Mutating an antibody Fv against a dinitrogenase cofactor biosynthesis domain

The target is a dinitrogenase iron-molybdenum cofactor biosynthesis domain-containing protein from Thermococcaceae.

Target sequence: MHIVVATTRGGLDDFVSQHFGRAQTFTVVDVDESGNITDVRVVPNPAHSAPRAAGIQAAQFCIDNGANAVIAGTFGPNASQVLQTAGIKFISVPPMMTVEQAIKTFLHEEL

The binder is an antibody Fv with a heavy chain (HC) and a light chain (LC), each numbered sequentially rather than by an antibody scheme.

Starting design: VH: EVQLVESGGGLVQPGGSLRLSCAASGFTSDLGPAHWVRQAPGKGLEWVAATSKYGSATTYADSVKGRFTISADTSKNTAYLQMNSLRAEDTAVYYCARTDPRVGGFFPYWGQGTLVTVSS VL: DIQMTQSPSSLSASVGDRVTITCRASQSVEDWLAWYQQKPGKAPKLLIYSATKLQSGVPSRFSGSRSGTDFTLTISSLQPEDFATYYCQQIHRGLTFGQGTKVEIK

Computed backbone of the complex, before any changes:
């Protein structure tokens, strides 16, 4: 499973970014069938400095990277529509939740 | 099973400094961010600050920004609150709280608190 | 900022009574609300999380419910150990506690 998490500096110990579209980075996490994290990558969000339509561009970036699920604090309506049309699950989490916690909570079926 | 123990409270004059510690013990592998929550005598609970488990991210209540610094030392399973420029309104019991993935961002784990008194 | 308003601020009740405590959010907090119990000189204890979910080890006489921005903690049959102060907490935008509700022996 390939999960993309909106972050600031990135990594498992970073807080999930409040806004999806203009997040500074994405933390890309691979999870196996047992729920174990097998890979972690931090990539810049190309939409962070976009003059317009950041949510659409960020959503397209997630599609192009083969995301199965996307996690952020909030998703704008345009980003939500693009992700939904592509069949990508998107999950909102409260502030001060770390990347690792958000993934574990999501996999624990409590989300 | 998980235990949190705060220390470092005491009596201090206005403008002084204190450092609080929150040591975690037991099964700590699933512990999430550390939080400080304070309670003035006879009053309610007020959130103060949070740090991610390894200290990579921090956030503060507006009332303490610029005066308090939260940090983490994972080699000791300990979170810290450095409190500078203390004021009378900072007088409170300071609780350490930690999160767990099973209950999301809520606080299943609390210490017993440490009292900070700021008076002339 | 989201303000959490608890009511009542205090109540008196007898063992066996059904007790309800309400917490109202100034705007939507989704289901990202918890209830805590605090006894004098002790740390708060998590009772209910995500508005309605019972924390492990908490007796089933405690329950939580949501109607829009109104949240209710219910104790179906009050026990002697339930005399305490109760706080709600939202974590949707920042982190805010209600002012507390003190439950006292009648």
């Amino acid at each position: 499973m390939h999960i993309v998490v909106a972050t600031t500096r990135g990594g498992l110990d970073d807080f999930v970014s409040q806004h999806f579209g203009r997040a500074q980075t994405f933390t890309v996490v691979d999870v196996d069938e047992s729920g174990n994290i097998t890979d972690v990558r931090v990539v810049p969000n190309p939409a962070h400095s976009a003059p317009r339509a950041a949510g659409i561009q960020a959503a397209q970036f997630c599609i192009d990277n083969g995301a199965n699920a996307v996690i952020a604090g909030t998703f704008g309506p345009n980003a939500s529509q693009v992700l939904q049309t592509a069949g990508i699950k998107f999950i909102s989490v409260p502030p001060m939740m770390t990347v690792e916690q958000a993934i574990k909570t999501f996999l624990h079926e409590e989300l | 099973e998980v235990q949190l123990v705060e220390s470092g409270g005491g009596l201090v004059q206005p403008g002084g400094s204190l450092r609080l510690s929150c040591a975690a013990s037991g099964f700590t592998s699933d512990l999430g961010p550390a939080h400080w929550v304070r309670q003035a005598p006879g009053k309610g609970l007020e959130w103060v600050a949070a740090t991610s488990k390894y200290g990579s991210a921090t956030t503060y209540a507006d009332s303490v920004k610029g005066r308090f610094t939260i940090s983490a030392d994972t080699s000791k399973n300990t979170a810290y609150l450095q409190m500078n420029s203390l004021r009378a309104e900072d007088t409170a019991v300071y609780y350490c709280a930690r999160t767990d993935p099973r209950v999301g961002g809520f606080f299943p784990y609390w210490g017993q608190g440490t009292l900070v008194t700021v008076s002339s | 900022d989201i303000q959490m308003t608890q009511s009542p601020s205090s109540l008196s009740a007898s063992v066996g009574d059904r007790v309800t405590i309400t917490c109202r959010a100034s705007q939507s907090v989704e289901d990202w609300l918890a209830w805590y119990q605090q006894k004098p000189g002790k740390a708060p204890k998590l009772l209910i999380y995500s508005a309605t979910k019972l924390q492990s080890g908490v007796p089933s006489r405690f329950s939580g419910s949501r109607s829009g921005t109104d949240f209710t903690l219910t104790i179906s049959s009050l026990q002697p150990e339930d005399f305490a102060t109760y706080y709600c907490q939202q974590i949707h935008r920042g982190l805010t506690f209600g002012q507390g509700t003190k439950v006292e022996i009648k």

The target site includes a loop carrying R9, D13 and F15, a strand and loop running from S92 to T98, and a helix bearing Q101, K104, T105, H108 and E109. All structures and outcomes here are predicted, and none comes from an experiment. Each variant is made from and compared with the reference, the best design so far.

Variant 1. With HC S52→H and HC G55→D, the modelled interface deteriorates sharply. In the reference, both CDR-H2 residues hydrogen-bond to target D13, and S52 also lies against target F15. The variant has no reliable placement. Histidine may crowd the loop, and aspartate may repel D13.

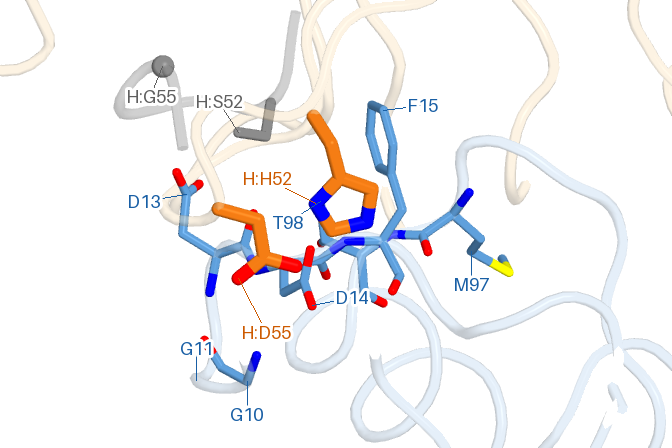
HC S52→H and G55→D overlaid on the earlier pose near target D13 and F15, with old side chains gray, new ones orange and target residues blue. Only one of the repeated predictions is pictured each time, with dashes for its possible hydrogen bonds; only those that persist from model to model count as bonds in the text.

Variant 2. HC D30→S and HC P33→D make the modelled interface much worse. These CDR-H1 positions originally supply a salt bridge to target K104 and a nonpolar contact with target F15 and T98, respectively. No dependable pose emerges, plausibly because one charge pair is removed while a new charge faces an aromatic ring.

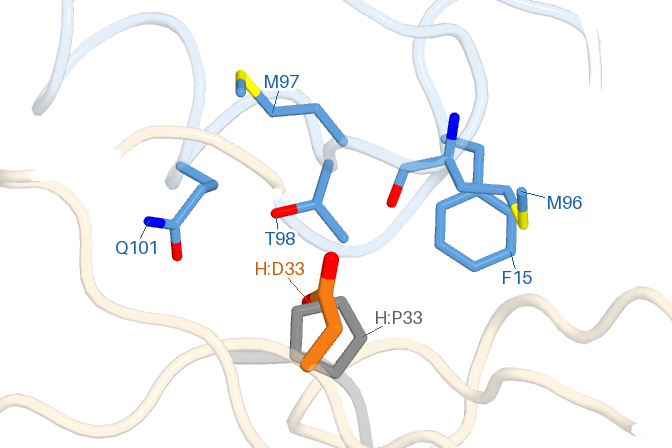
HC P33→D beside target F15, M96, T98 and Q101.

Variant 3. Combining HC S52→Y, HC R102→N and LC Y49→R brings a large deterioration in the modelled interface. The pose changes: HC Y52 meets target S92 and V93 instead of D13 and F15, and CDR-H3 position 102 trades target H108 for a glancing contact with P77. LC framework position 49 has no consistent contact either way. Tyrosine may not fit the serine's space.

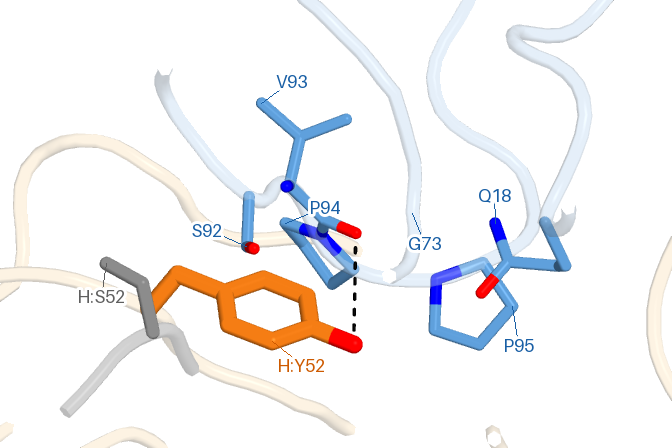
HC S52→Y near target S92, V93 and P94, with the old binder overlaid on the new pose.

Variant 4. After HC Y54→D, HC S56→T and HC G105→F, the modelled interface deteriorates. In CDR-H2, D54 keeps its backbone bond to target D13 but sets like charges together. T56 bonds only to target R9, having lost D13. In CDR-H3, F105 gains contact with target V93, P94, M97 and T105, yet HC G55 and P101 lose backbone bonds. The added nonpolar contact apparently cannot offset these losses.

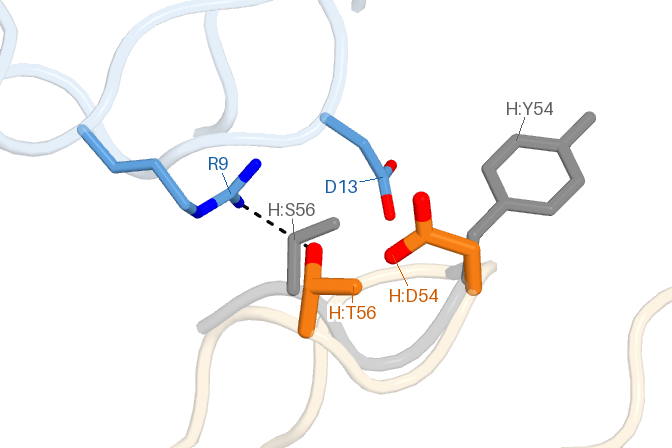
HC S56→T and Y54→D with target R9 and D13.

Variant 5. HC Y54→S with LC Y49→P also worsens the modelled interface. Serine adds a hydrogen bond to target D13 but gives up the ring's cover, and HC G55 and S56 lose their backbone bonds to that residue. LC position 49 still makes no lasting contact, though proline could disturb the framework.

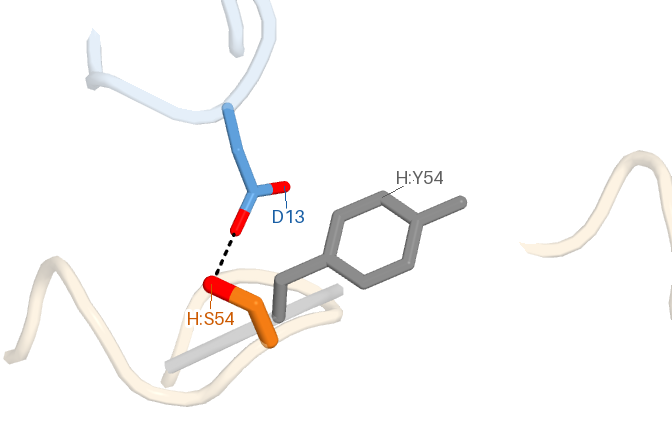
HC Y54→S next to target D13.

Variant 6. Under HC S52→W, HC T58→N and LC Y49→F, the modelled interface deteriorates severely. The Fv cannot be placed with confidence. In the reference, HC T58 only grazes target F15 and LC Y49 stands clear, so suspicion falls on tryptophan replacing the serine that bonds to target D13.

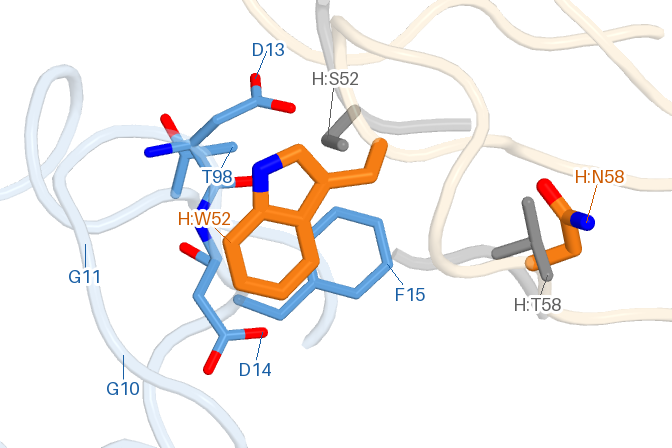
HC S52→W and T58→N overlaid on the earlier pose near target D13, D14 and F15.

Variant 7. HC Y54→R, LC W32→R and LC R93→E improve the modelled interface. HC R54 keeps the tyrosine's contacts and adds salt bridges to target D13 and E100. In CDR-L1, R32 still lies along target V93 and P94 and now hydrogen-bonds to the S92 backbone. CDR-L3 position 93 loses faint contacts with target Q18 and P95. Arginine's long stem and polar tip seem to suit both of its sites, although no mutation is isolated. All three enter the reference.

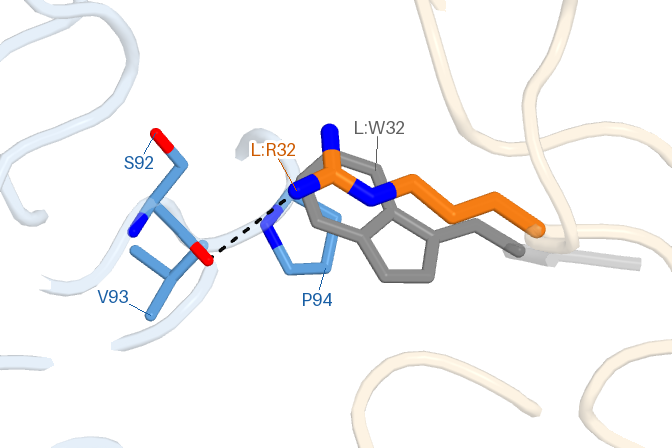
LC W32→R along target S92, V93 and P94.

Variant 8. With HC G55→P, HC D100→G and LC R32→K, the modelled interface is far poorer. Proline has no backbone NH to donate, and position 55 loses its bond to target D13. HC position 100, in CDR-H3, loses a marginal contact with target Q101. LC K32 bonds to target S92 but leaves V93 and P94. HC P33 gains contact with target Q101, while HC D30 and P101 lose their hold on the helix.

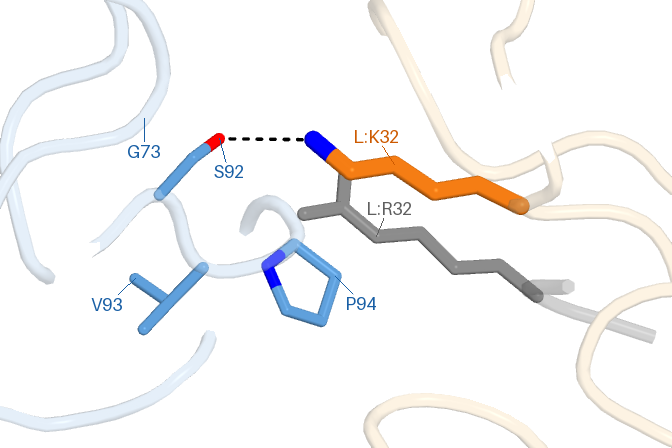
LC R32→K near target G73, S92, V93 and P94.

Variant 9. HC G32→D, LC R32→K and LC G94→L cause a steep deterioration of the modelled interface. The two glycine replacements, in CDR-H1 and CDR-L3, remain at the fringe of the site. LC K32 only skims the strand that arginine held, and HC P101 again loses target K104 and T105. Positive charge alone may be insufficient at LC position 32.

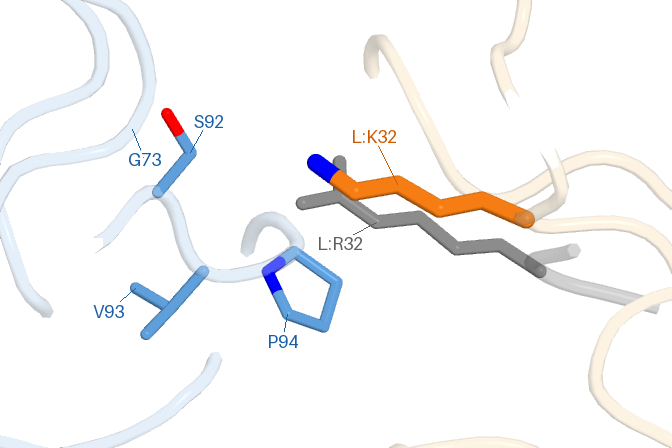
LC R32→K facing target G73 and S92 through P94.

Variant 10. On its own, HC G104→K improves the modelled interface. This CDR-H3 glycine only brushes target M97 and Q101, whereas lysine lies against target T105 and forms a salt bridge with E109, a likely source of the gain. LC R32 shifts its backbone partners from target S92 to G73 and V93, LC H92 gains a bond to target Q18, and HC H35 loses target M96. This becomes the reference.

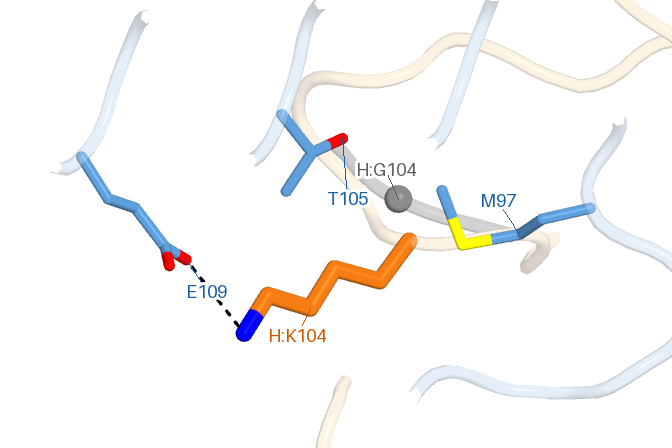
HC G104→K with target M97, T105 and E109.

Variant 11. With HC S52→R, HC T59→V and LC I91→Y, the modelled interface deteriorates greatly. No trustworthy pose remains. In the reference, HC T59 contacts target M96 and LC I91 contacts target P94, and either could be disturbed. Arginine complements target D13 in charge but is probably too large for position 52.

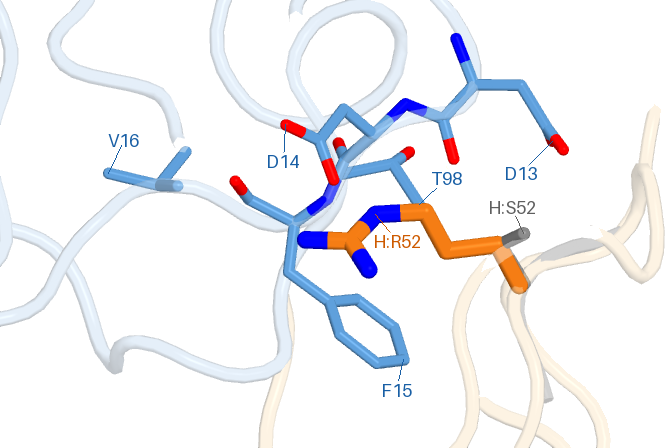
HC S52→R overlaid on the earlier pose near target D13, D14 and F15.

Variant 12. HC G55→A and HC G105→K leave the modelled interface much worse. The placement is again uncertain. G55 bonds to target D13 through its backbone and may need a turn geometry that even alanine resists. Alternatively, lysine may fit poorly beside nonpolar target M97, which G105 only brushes.

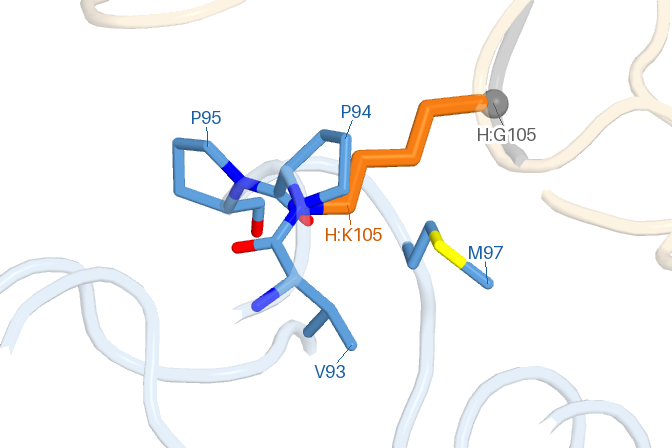
HC G105→K overlaid on the earlier pose near target V93, P94, P95 and M97.

Variant 13. HC S56→T alone leaves the modelled interface essentially unchanged. Threonine retains a hydroxyl and keeps the bonds to target R9 and D13, except one to the D13 backbone. This suggests that the other mutations drove the decline in variant 4, although the reference has since changed. Serine stays.

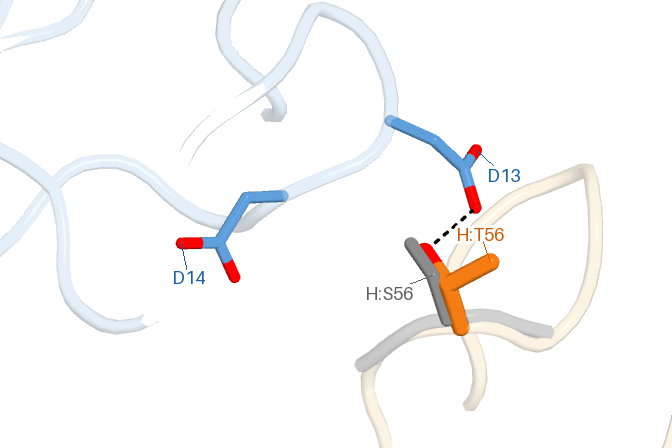
HC S56→T beside target D13 and D14.

Variant 14. Following HC D30→E and HC P33→N, the modelled interface deteriorates. Glutamate keeps the charge but loses the salt bridge to target K104. Asparagine exchanges contact with target F15 and T98 for hydrogen bonds to the M96 backbone and Q101. HC K53 and S56 each lose a bond to target D13, and HC P101 slips off target K104. The new polar bonds appear to be a poor trade.

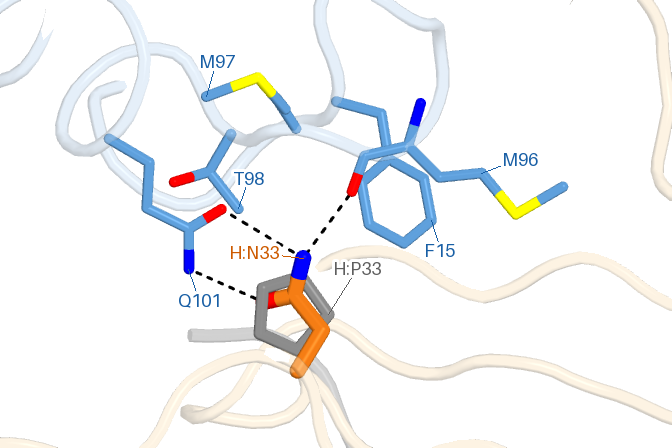
HC P33→N among target F15, M96, T98 and Q101.

Variant 15. HC P33→M plus HC G55→R produces a major deterioration of the modelled interface. The Fv adopts another pose, with M33 against target S92, V93 and P94 and R55 just reaching target E109. Their original partners, target F15, T98 and D13, are abandoned, perhaps because neither long side chain fits there.

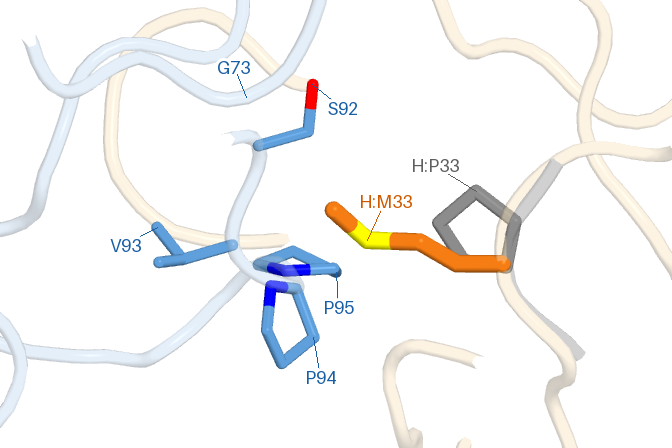
HC P33→M near target S92, V93 and P94, with the old binder overlaid on the new pose.

Variant 16. With HC R54→F and HC P101→W, the modelled interface improves. F54 gives up the salt bridges but still covers target D13 and bonds to it through the backbone, while HC S56 loses one bond there. In CDR-H3, W101 keeps proline's contacts, adds a backbone bond to target Q101 and spreads over T105 and H108. That broader helix coverage plausibly explains the gain, though the mutations are not separated. Both are kept.

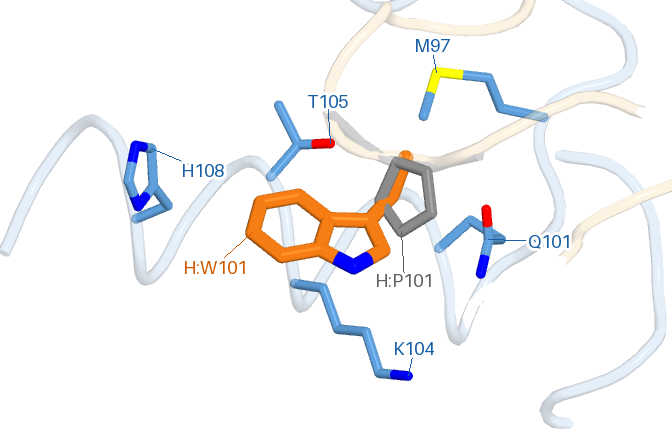
HC P101→W against target Q101, K104, T105 and H108.

Variant 16 is the best design overall. Its interface is confidently predicted and far better than the starting one, and it carries HC Y54→F, P101→W and G104→K, with LC W32→R and R93→E.

Final design: VH: EVQLVESGGGLVQPGGSLRLSCAASGFTSDLGPAHWVRQAPGKGLEWVAATSKFGSATTYADSVKGRFTISADTSKNTAYLQMNSLRAEDTAVYYCARTDWRVKGFFPYWGQGTLVTVSS VL: DIQMTQSPSSLSASVGDRVTITCRASQSVEDRLAWYQQKPGKAPKLLIYSATKLQSGVPSRFSGSRSGTDFTLTISSLQPEDFATYYCQQIHEGLTFGQGTKVEIK

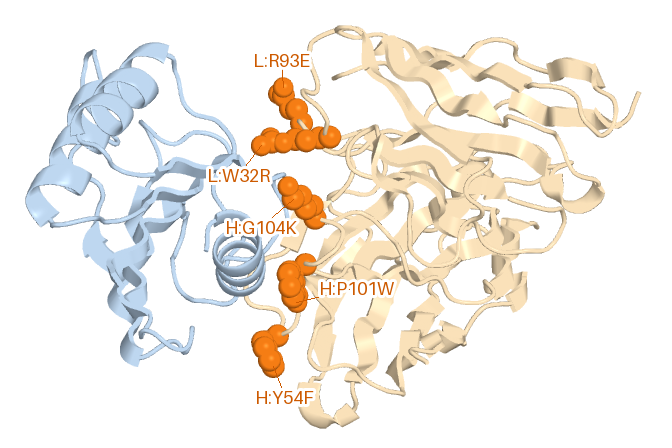
The final complex, with the target pale blue, the binder pale orange and side chains that differ from the start as orange spheres.

Around target D13, the predictions favor a compact CDR-H2 that offers backbone and hydroxyl hydrogen bonds: serine at HC 52, glycine at HC 55, and serine or threonine at HC 56. HC 54 appears to want a large side chain, aromatic or arginine, and need not be charged. Target F15 and T98 suit HC P33, while target M96 rests against HC H35, W47 and T59 and LC L95.

Along the target helix, the predictions favor aspartate at HC 30 opposite target K104, a broad aromatic at HC 101, and lysine at HC 104 reaching target E109. Along target S92 to P94, they favor arginine at LC 32, with LC I91 beside P94.

They disfavor bulk at HC 52, replacing HC G55 or P33, small or acidic residues at HC 54, and lysine at LC 32. Each of these warnings comes from combined mutations, so it rests on a recurring pattern rather than an isolated test.